A tyrosine near the end of the chain stands out among the leucines and arginines of the binding site on this target, a FlhC family transcriptional regulator from Chromatiaceae. The binder is a helical minibinder of 90 residues. Nothing here is measured: structures and outcomes alike come from computational prediction.

Target sequence: MSTLERHHRFALAIRLIGHHTKLSIVHAATAVRLETLRRLYREIHERPPRGGPLANSVGTVAKTRGQQAHASLFARLYLARQGPVLDQAIDYLALTDAYDLYLALLPGGSRPLLPINLAWAVASDLRSGQASFSRCPRCDVQYLLMHTGSLGLRCPICALYVRA

Starting binder: MDERESRVEFFEELAENATSDEDREIAQIGYLLLFLGEIVENPEAREAFRELFSENPNSITAEDILELLEVFFEGDEEEFLEALRRLRER

The predicted pose of the binder on its target:
């Protein structure tokens, strides 16, 4: 691995750690050793990194139509950055670029309902087929269909109309 | 006839009738999803948009997206493709 490639991987690690990404994901994305990542995490955040297992699917964690809408926005940006072939390994630069843009596109003062560890689960689910895009017949929006969990198979945008 | 204008009116009605900031945000995300769906379905637009991510310090910003969104809803396809081209060339 070239010196320039090493610097690029380290820069990506810093971006991901800044978002409190689980270090197992950062390691998979960058090949930077876990001990180095733990040290870097503590330097950036002045506390130990978050532990715990990765989510098996986004559908088991996302509980609201707002979370589904946020996941759909991220997923569209990720697909636009990565390209149409989603059965390959996760492109972690594409994921990080898409996540940063997702945050920047939120209206001012809005809270991001999709933490980066759940955005990773979206990318993983798209790869595995546990989530896919569906076109809403009413509003023509392409939204993220999460094949597991309680949200069902409906467009999160049109849910606003029915509730009115 | 312009089905796009009809869909714009739909999302504007949702946003105006929203009873919370969260519902208003979801309606605004609807605009973005419609726009991005059109990008993904047009191979020339998709590839041009992907190139804006991939190459350099001029990577696409949220401000660029919002400008493209405005042209997408208010202009025609030729104006939209030209706006994409100008962003690629900066």
């Amino acid at each position: 691995m070239s010196t320039l490639e090493r610097h690029h991987r380290f820069a990506l690690a810093i971006r991901l750690i800044g978002h409190h990404t689980k270090l197992s994901i950062v390691h998979a994305a960058t090949a930077v050793r876990l001990e180095t990542l733990r040290r870097l995490y503590r330097e950036i955040h002045e506390r130990p990194p978050r532990g715990g297992p990765l989510a098996n699917s986004v559908g088991t964690v996302a509980k609201t139509r707002g979370q589904q809408a946020h996941a759909s926005l991220f997923a569209r940006l990720y697909l636009a950055r990565q390209g149409p072939v989603l059965d390959q390994a996760i492109d972690y630069l594409a994921l990080t670029d898409a996540y940063d843009l997702y945050l920047a596109l939120l209206p001012g003062g809005s809270r991001p309902l999709l933490p980066i560890n759940l955005a990773w689960a979206v990318a993983s689910d798209l790869r595995s087929g546990q989530a896919s895009f569906s076109r809403c017949p009413r509003c023509d929006v392409q939204y993220l269909l999460m094949h597991t969990g309680s949200l069902g198979l409906r467009c999160p945008i049109c849910a606003l109309y029915v509730r009115a | 006839m312009d089905e796009r204008e009809s869909r714009v009116e739909f999302f504007e009605e949702l946003a105006e009738n929203a009873t919370s900031d969260e519902d208003r945000e979801i309606a605004q995300i609807g605009y973005l999803l419609l726009f991005l769906g059109e990008i993904v379905e047009n191979p020339e637009a998709r590839e041009a948009f992907r190139e804006l991510f991939s190459e350099n310090p001029n990577s696409i910003t949220a401000e660029d997206i919002l400008e493209l969104l405005e042209v997408f809803f208010e202009g025609d396809e030729e104006e939209f493709l030209e706006a994409l081209r100008r962003l690629r060339e900066r």

Each variant is built on and compared with the template, the best design so far. Edited residues belong to the binder, and the partners they contact belong to the target.

## Variant 1

Is predicted binding worse or better with L14->F/L33->F/L36->I/R50->W?

Result: Worse. On helix 2, F33 and I36 both add contact with the target's L73. However, F14 loses L160, and W50 trades a hydrogen bond to the Q82 backbone for packing on D97 and L101. No single edit can be blamed.

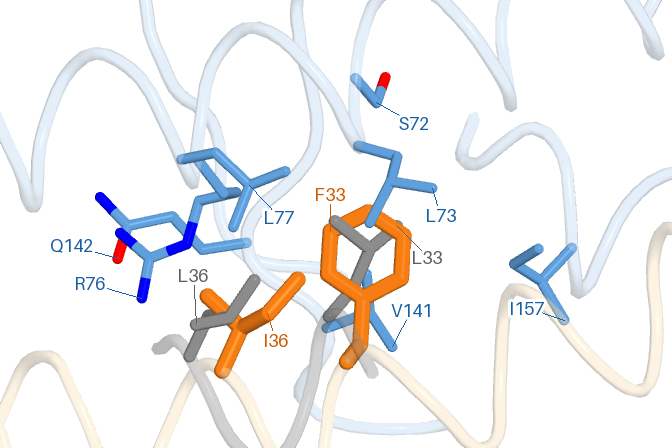
L33->F/L36->I near the target's S72, L73, R76 and L77, with old side chains gray, new ones orange and target residues blue. In every panel, a dashed line is a polar contact in that particular model; some don't hold up in repeat predictions, and the text doesn't count them.

## Variant 2

Does R7->K/E25->D/L33->H/E41->W leave predicted binding intact?

Result: No, it impairs binding severely. K7 keeps the salt bridge to D140, but the shorter D25 loses H70 and P107, and W41 cannot pair with R135 as glutamate does. H33 makes backbone hydrogen bonds, yet puts a polar ring against the greasy L73 and V141.

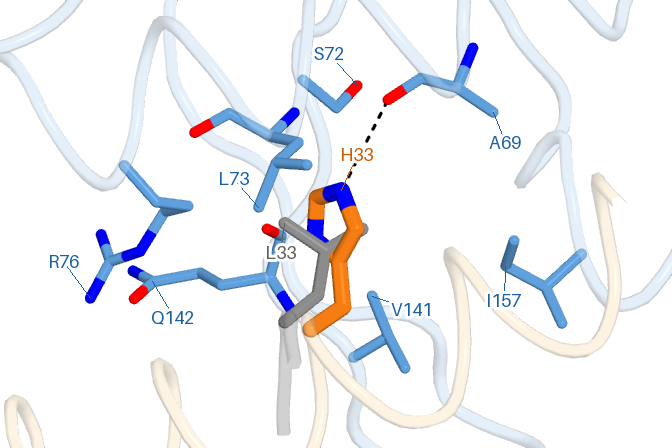
L33->H among the target's S72, L73, V141 and Q142.

## Variant 3

Pick the right word for the L14->M variant's modelled binding: stronger or weaker?

Result: Neither; about equal. This helix 1 position keeps Y161 and exchanges L160 for I157, suggesting that the hydrophobic patch accepts either side chain.

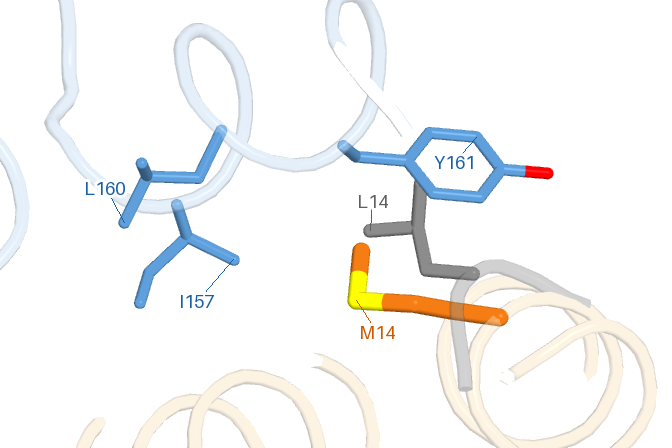
L14->M beside the target's I157, L160 and Y161.

## Variant 4

Is L33->W likely to make the binder stickier toward the target?

Result: No, likely far less sticky. Leucine rests on S72, R76 and V141. Tryptophan leaves R76 and reaches A69, L73, Y143, P156 and I157, while the binder's I26 and I29 lose contacts. The large ring probably displaces its neighbors' packing.

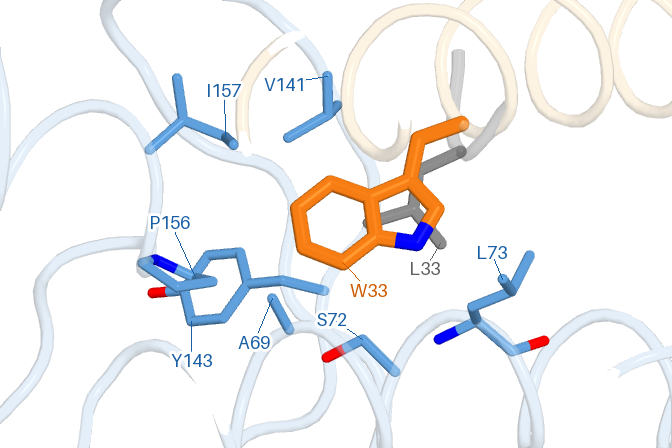
L33->W among the target's A69, S72, L73, V141, Y143, P156 and I157.

## Variant 5

Does the L34->Y/S59->A variant enhance predicted binding?

Result: Yes, and it becomes the template. Y34 lies against D140 as leucine did, and position 59 on helix 4 has no steady contact before or after. The binder's E38 no longer sits close to D140, which may relieve repulsion between the acids, though neither edit is tested alone.

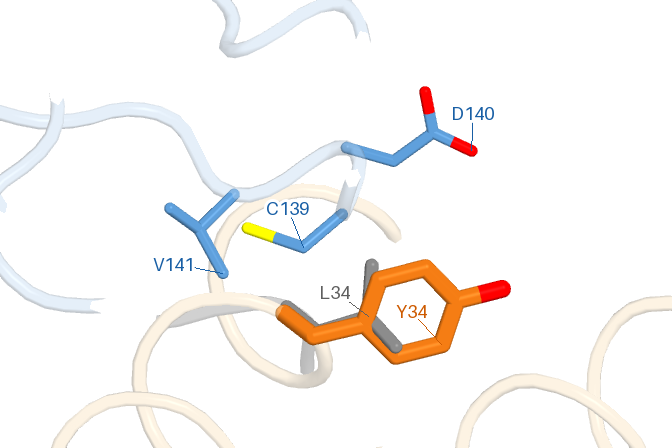
L34->Y beside the target's C139, D140 and V141.

## Variant 6

Is modelled binding gained or reduced with L14->I/I29->R?

Result: Neither; it's essentially unchanged. I14 adds I157 and Y161 to its L160 contact. R29 abandons A69, H70 and L73 for a hydrogen bond to the L105 backbone. Gains and losses may cancel.

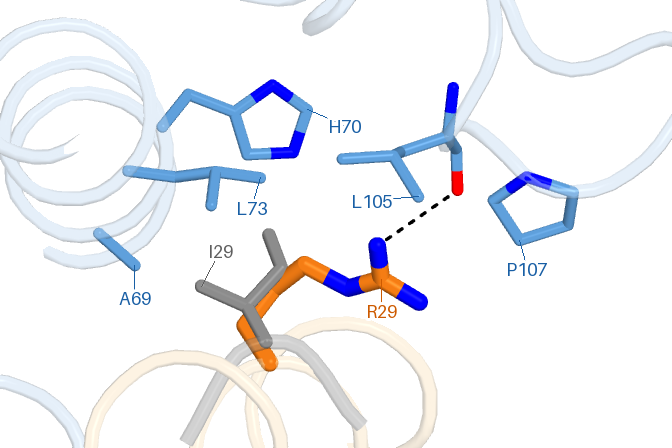
I29->R near the target's A69, H70, L73 and L105.

## Variant 7

Is predicted binding worse or better with L52->D?

Result: Neither; about the same. Neither side chain at this helix 3 position steadily touches the target. The binder shifts, its L68 and F72 gaining contacts while its Y34, F49 and F53 lose some.

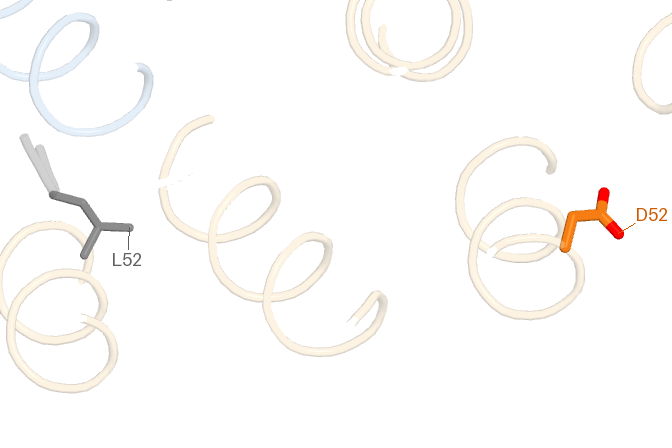
L52->D, with the old binder laid onto the new pose and no target residue close enough to draw.

## Variant 8

Does D23->E/L33->I leave modelled binding intact?

Result: No, it impairs binding. E23 keeps the salt bridge to R163 but packs less against it. I33 retains leucine's partners and adds R76. The contacts explain little, though isoleucine's branching near the backbone may suit this helical site less well.

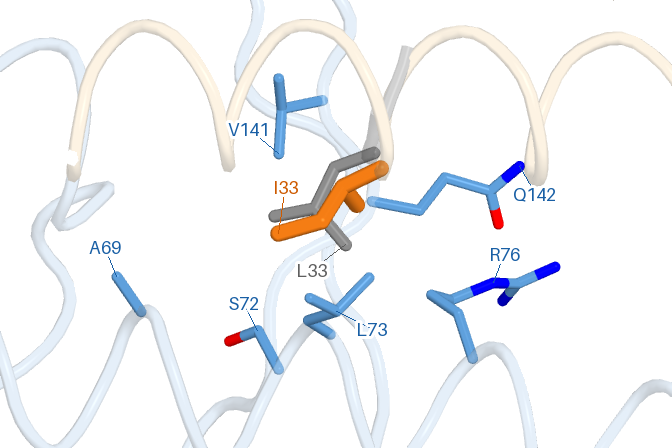
L33->I near the target's S72, L73, R76 and V141.

## Variant 9

Pick the right word for the L14->G/G37->H variant's predicted binding: stronger or weaker?

Result: Weaker. G14 makes a backbone hydrogen bond to Y161 but has no side chain to cover L160, and glycine tends to loosen helices. H37 bonds to Q142, which glycine only grazed, while the binder's E41 loses its salt bridge to R135. Either edit could be responsible.

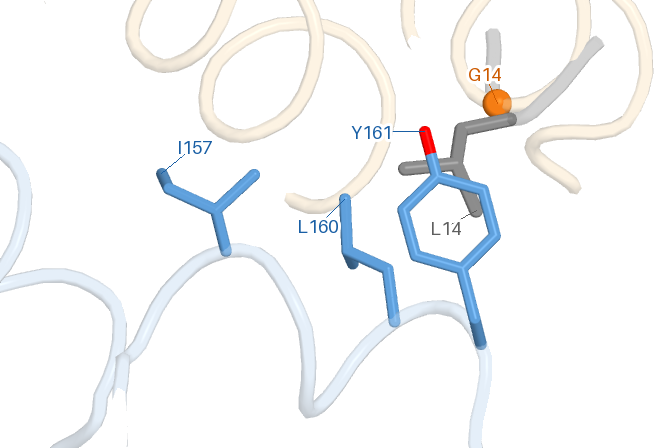
L14->G beside the target's I157, L160 and Y161.

## Variant 10

Is E41->D/S54->R likely to make the binder stickier?

Result: No, likely unchanged. The shorter D41 still pairs with R135 and also bonds to Q142. R54 packs on R81, which serine hardly reached, but brings two positive charges together.

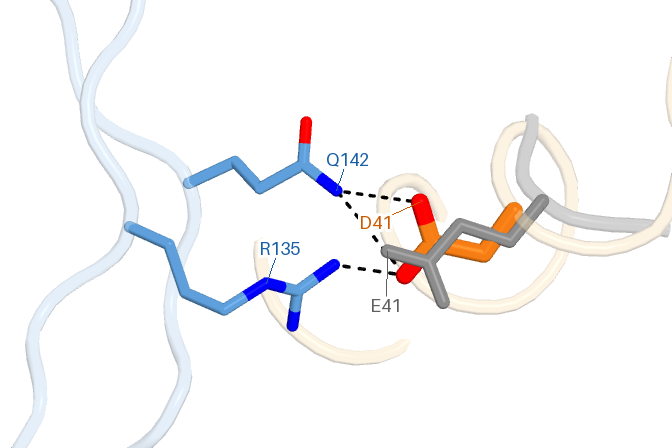
E41->D facing the target's R135 and Q142.

## Variant 11

Does the F10->W/F11->L/E41->S/I65->L variant enhance modelled binding?

Result: No, binding is about unaltered. W10 adds R138, whereas L11 only brushes V141 and I157, where phenylalanine packed. S41 replaces the R135 salt bridge with a hydrogen bond, and L65 keeps L105 but loses L101. These losses seem either small or offset.

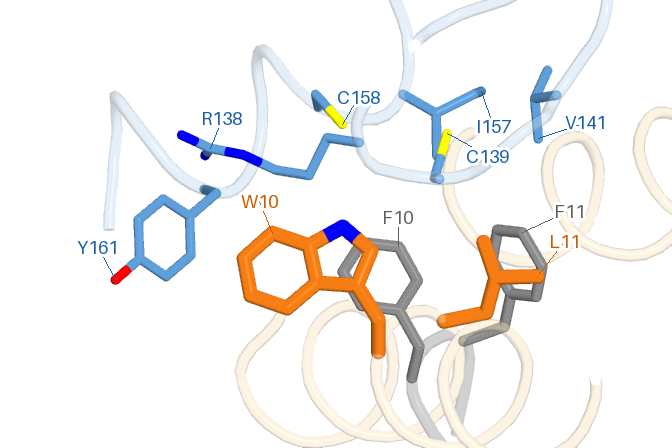
F10->W/F11->L near the target's R138, C139, V141, I157 and Y161.

## Variant 12

Is predicted binding gained or reduced with G30->E/G37->I/E41->W/F53->Q?

Result: Reduced, by a wide margin. E30 sets a charge against the hydrophobic I157, and I37 adds bulk against R76 and Q142. W41 forfeits the R135 salt bridge, and Q53 loses phenylalanine's hold on A80, R81 and L101. The binder shifts, and any of these edits could contribute.

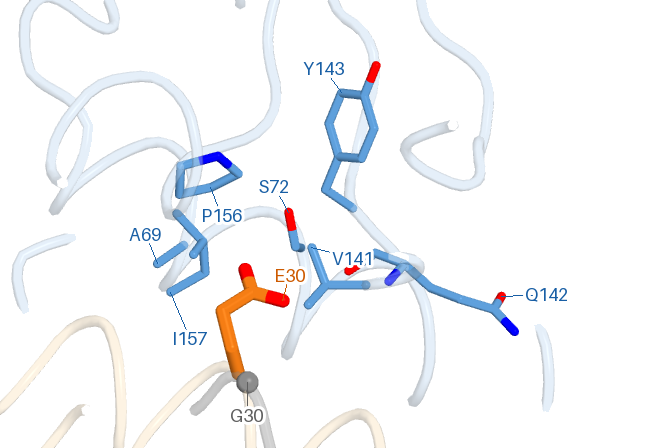
G30->E near the target's V141, P156 and I157.

## Variant 13

Is modelled binding worse or better with I29->M?

Result: Better, and this is the new template. Methionine touches the same A69, H70 and L73 as isoleucine. Its flexible, unbranched chain may let helix 2 settle more comfortably; further along that helix, the backbone of the binder's G37 gains a hydrogen bond to Q142.

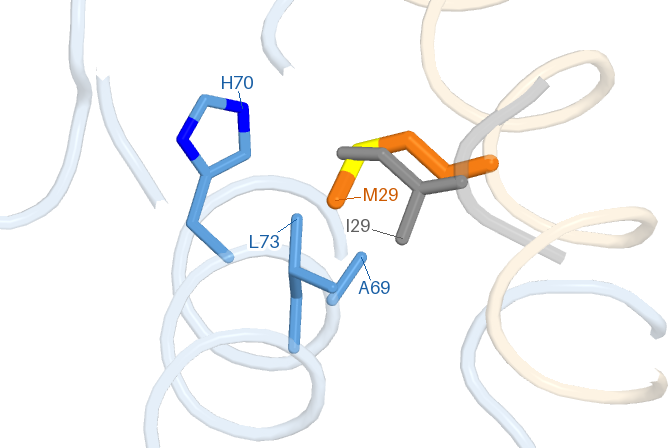
I29->M against the target's A69, H70 and L73.

## Variant 14

Does R7->I/R50->W leave predicted binding intact?

Result: No, it impairs binding greatly. I7 loses arginine's salt bridge to D140 and its hydrogen bond to the C139 backbone. W50 packs on L77, R81 and L101, where arginine made only glancing contact nearby, but the binder's F49 loses A80.

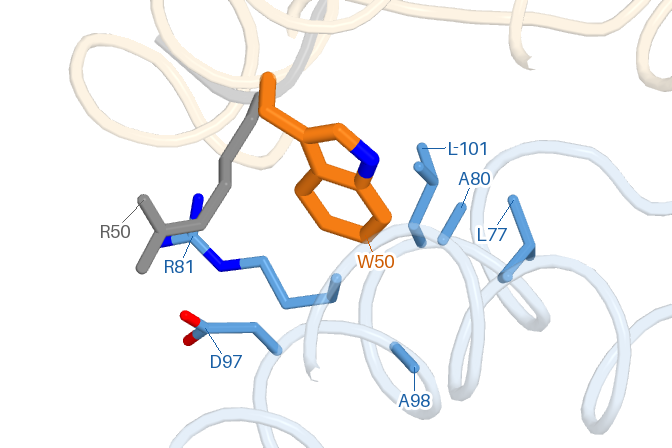
R50->W near the target's L77, R81 and L101, with the old binder laid onto the new pose.

## Variant 15

Pick the right word for the F11->W/G37->L variant's modelled binding: stronger or weaker?

Result: Much weaker. W11 keeps V141 but loses C139 and I157. L37 packs on Q142 in place of glycine's backbone hydrogen bond, and the binder's E41 also loses its bond to Q142. Crowding at either position is plausible.

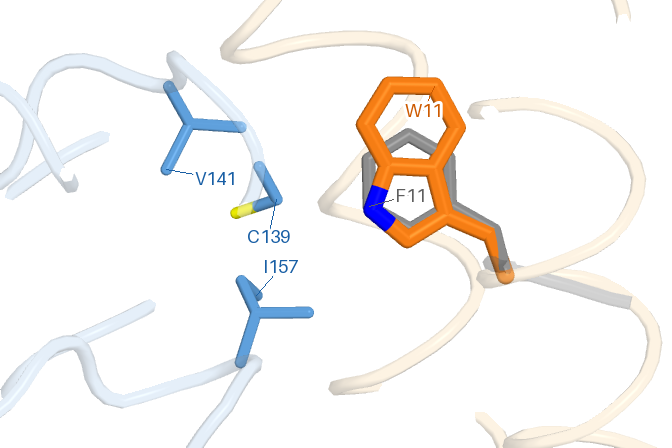
F11->W beside the target's C139, V141 and I157.

## Variant 16

Is R50->W alone likely to make the binder stickier?

Result: No, likely less sticky. Here tryptophan packs only on A80. A flexible polar chain may better suit the backbone around the target's R81 and Q82. The drop is smaller than in variant 14, suggesting that R7->I adds its own cost there.

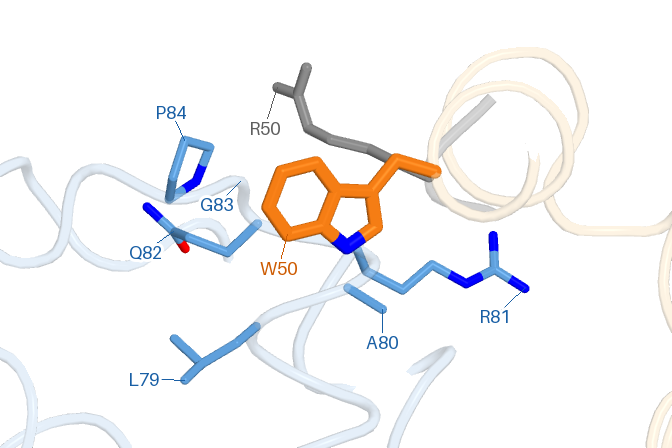
R50->W near the target's A80, R81, Q82 and G83.

## Variant 17

Does the F10->Y/A27->L/V40->Y/A62->L variant enhance predicted binding?

Result: No, it reduces binding. Y10 adds R138 and Y161, but the binder's neighboring F11 loses V141 and I157. L27 finds no steady partner, Y40 moves from R76 to L79, and L62 loses A104. The extra bulk seems to disturb existing packing.

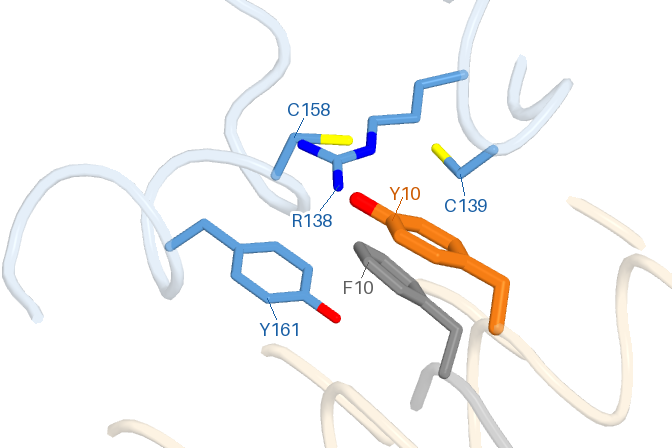
F10->Y near the target's R138, C139, C158 and Y161.

## Variant 18

Is modelled binding gained or reduced with F10->D/E38->Y/V40->D/T61->F?

Result: Gained, so these edits are kept. D40 turns valine's packing on R76 into a salt bridge, and F61 packs on L101, which threonine scarcely reached. These gains may outweigh D10's loss of C139 and C158 and Y38's loss of the R135 salt bridge, but no edit is isolated.

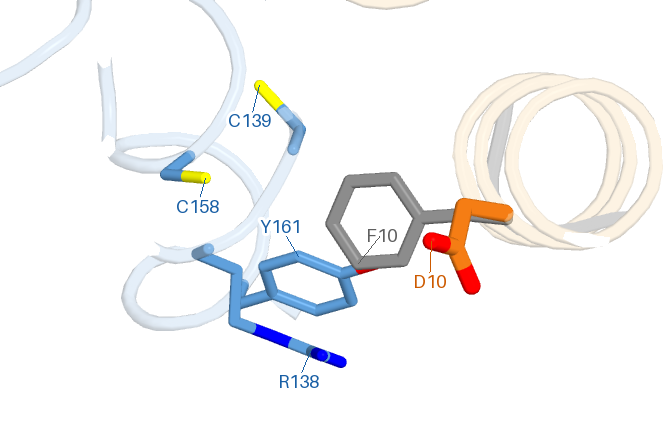
F10->D near the target's C139, C158 and Y161.

## What this target wants

Variant 18 is the best design overall, with a confidently modelled interface and predicted binding far better than the starting binder's. It carries F10->D/I29->M/L34->Y/E38->Y/V40->D/S59->A/T61->F.

Final binder: MDERESRVEDFEELAENATSDEDREIAQMGYLLYFLGYIDENPEAREAFRELFSENPNAIFAEDILELLEVFFEGDEEEFLEALRRLRER

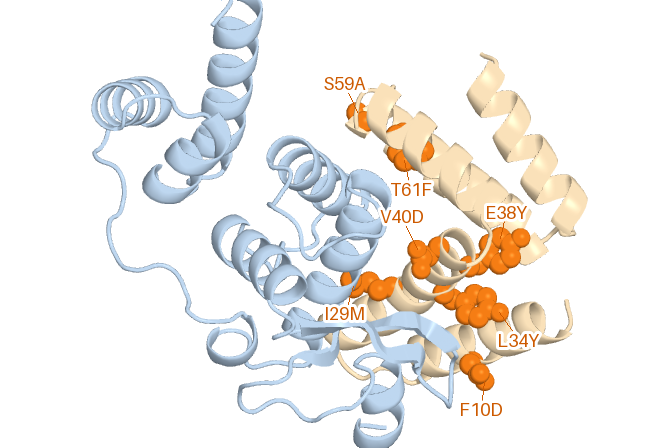
The final complex, with the target pale blue, the binder pale orange and side chains that differ from the start shown as orange spheres.

The predictions favor a hydrophobic face of moderate-sized side chains on helix 2. The binder's I26, M29, L32, L33 and L36 cover the target helix running from G66 to L77. Methionine improves on isoleucine at 29, and every replacement of L33 appears in a poorer variant.

On one flank, the binder's F11 and L14 cover the target's V141, I157, L160 and Y161, with methionine tolerated at 14. On the other, the binder's F53, F61 and I65 gather around the target's L101.

Complementary charges surround this core: binder R7 with target D140, D23 with R163, D40 with R76, and E41 with R135. Aspartate or serine also appears acceptable at 41.

The predictions argue against tryptophan at 33 or 50. Less certainly, since these edits never come alone, they discourage bulk in place of G37, tryptophan at 11 or 41, and loss of the positive charge at 7. Fit appears to matter more than how many target residues a side chain touches.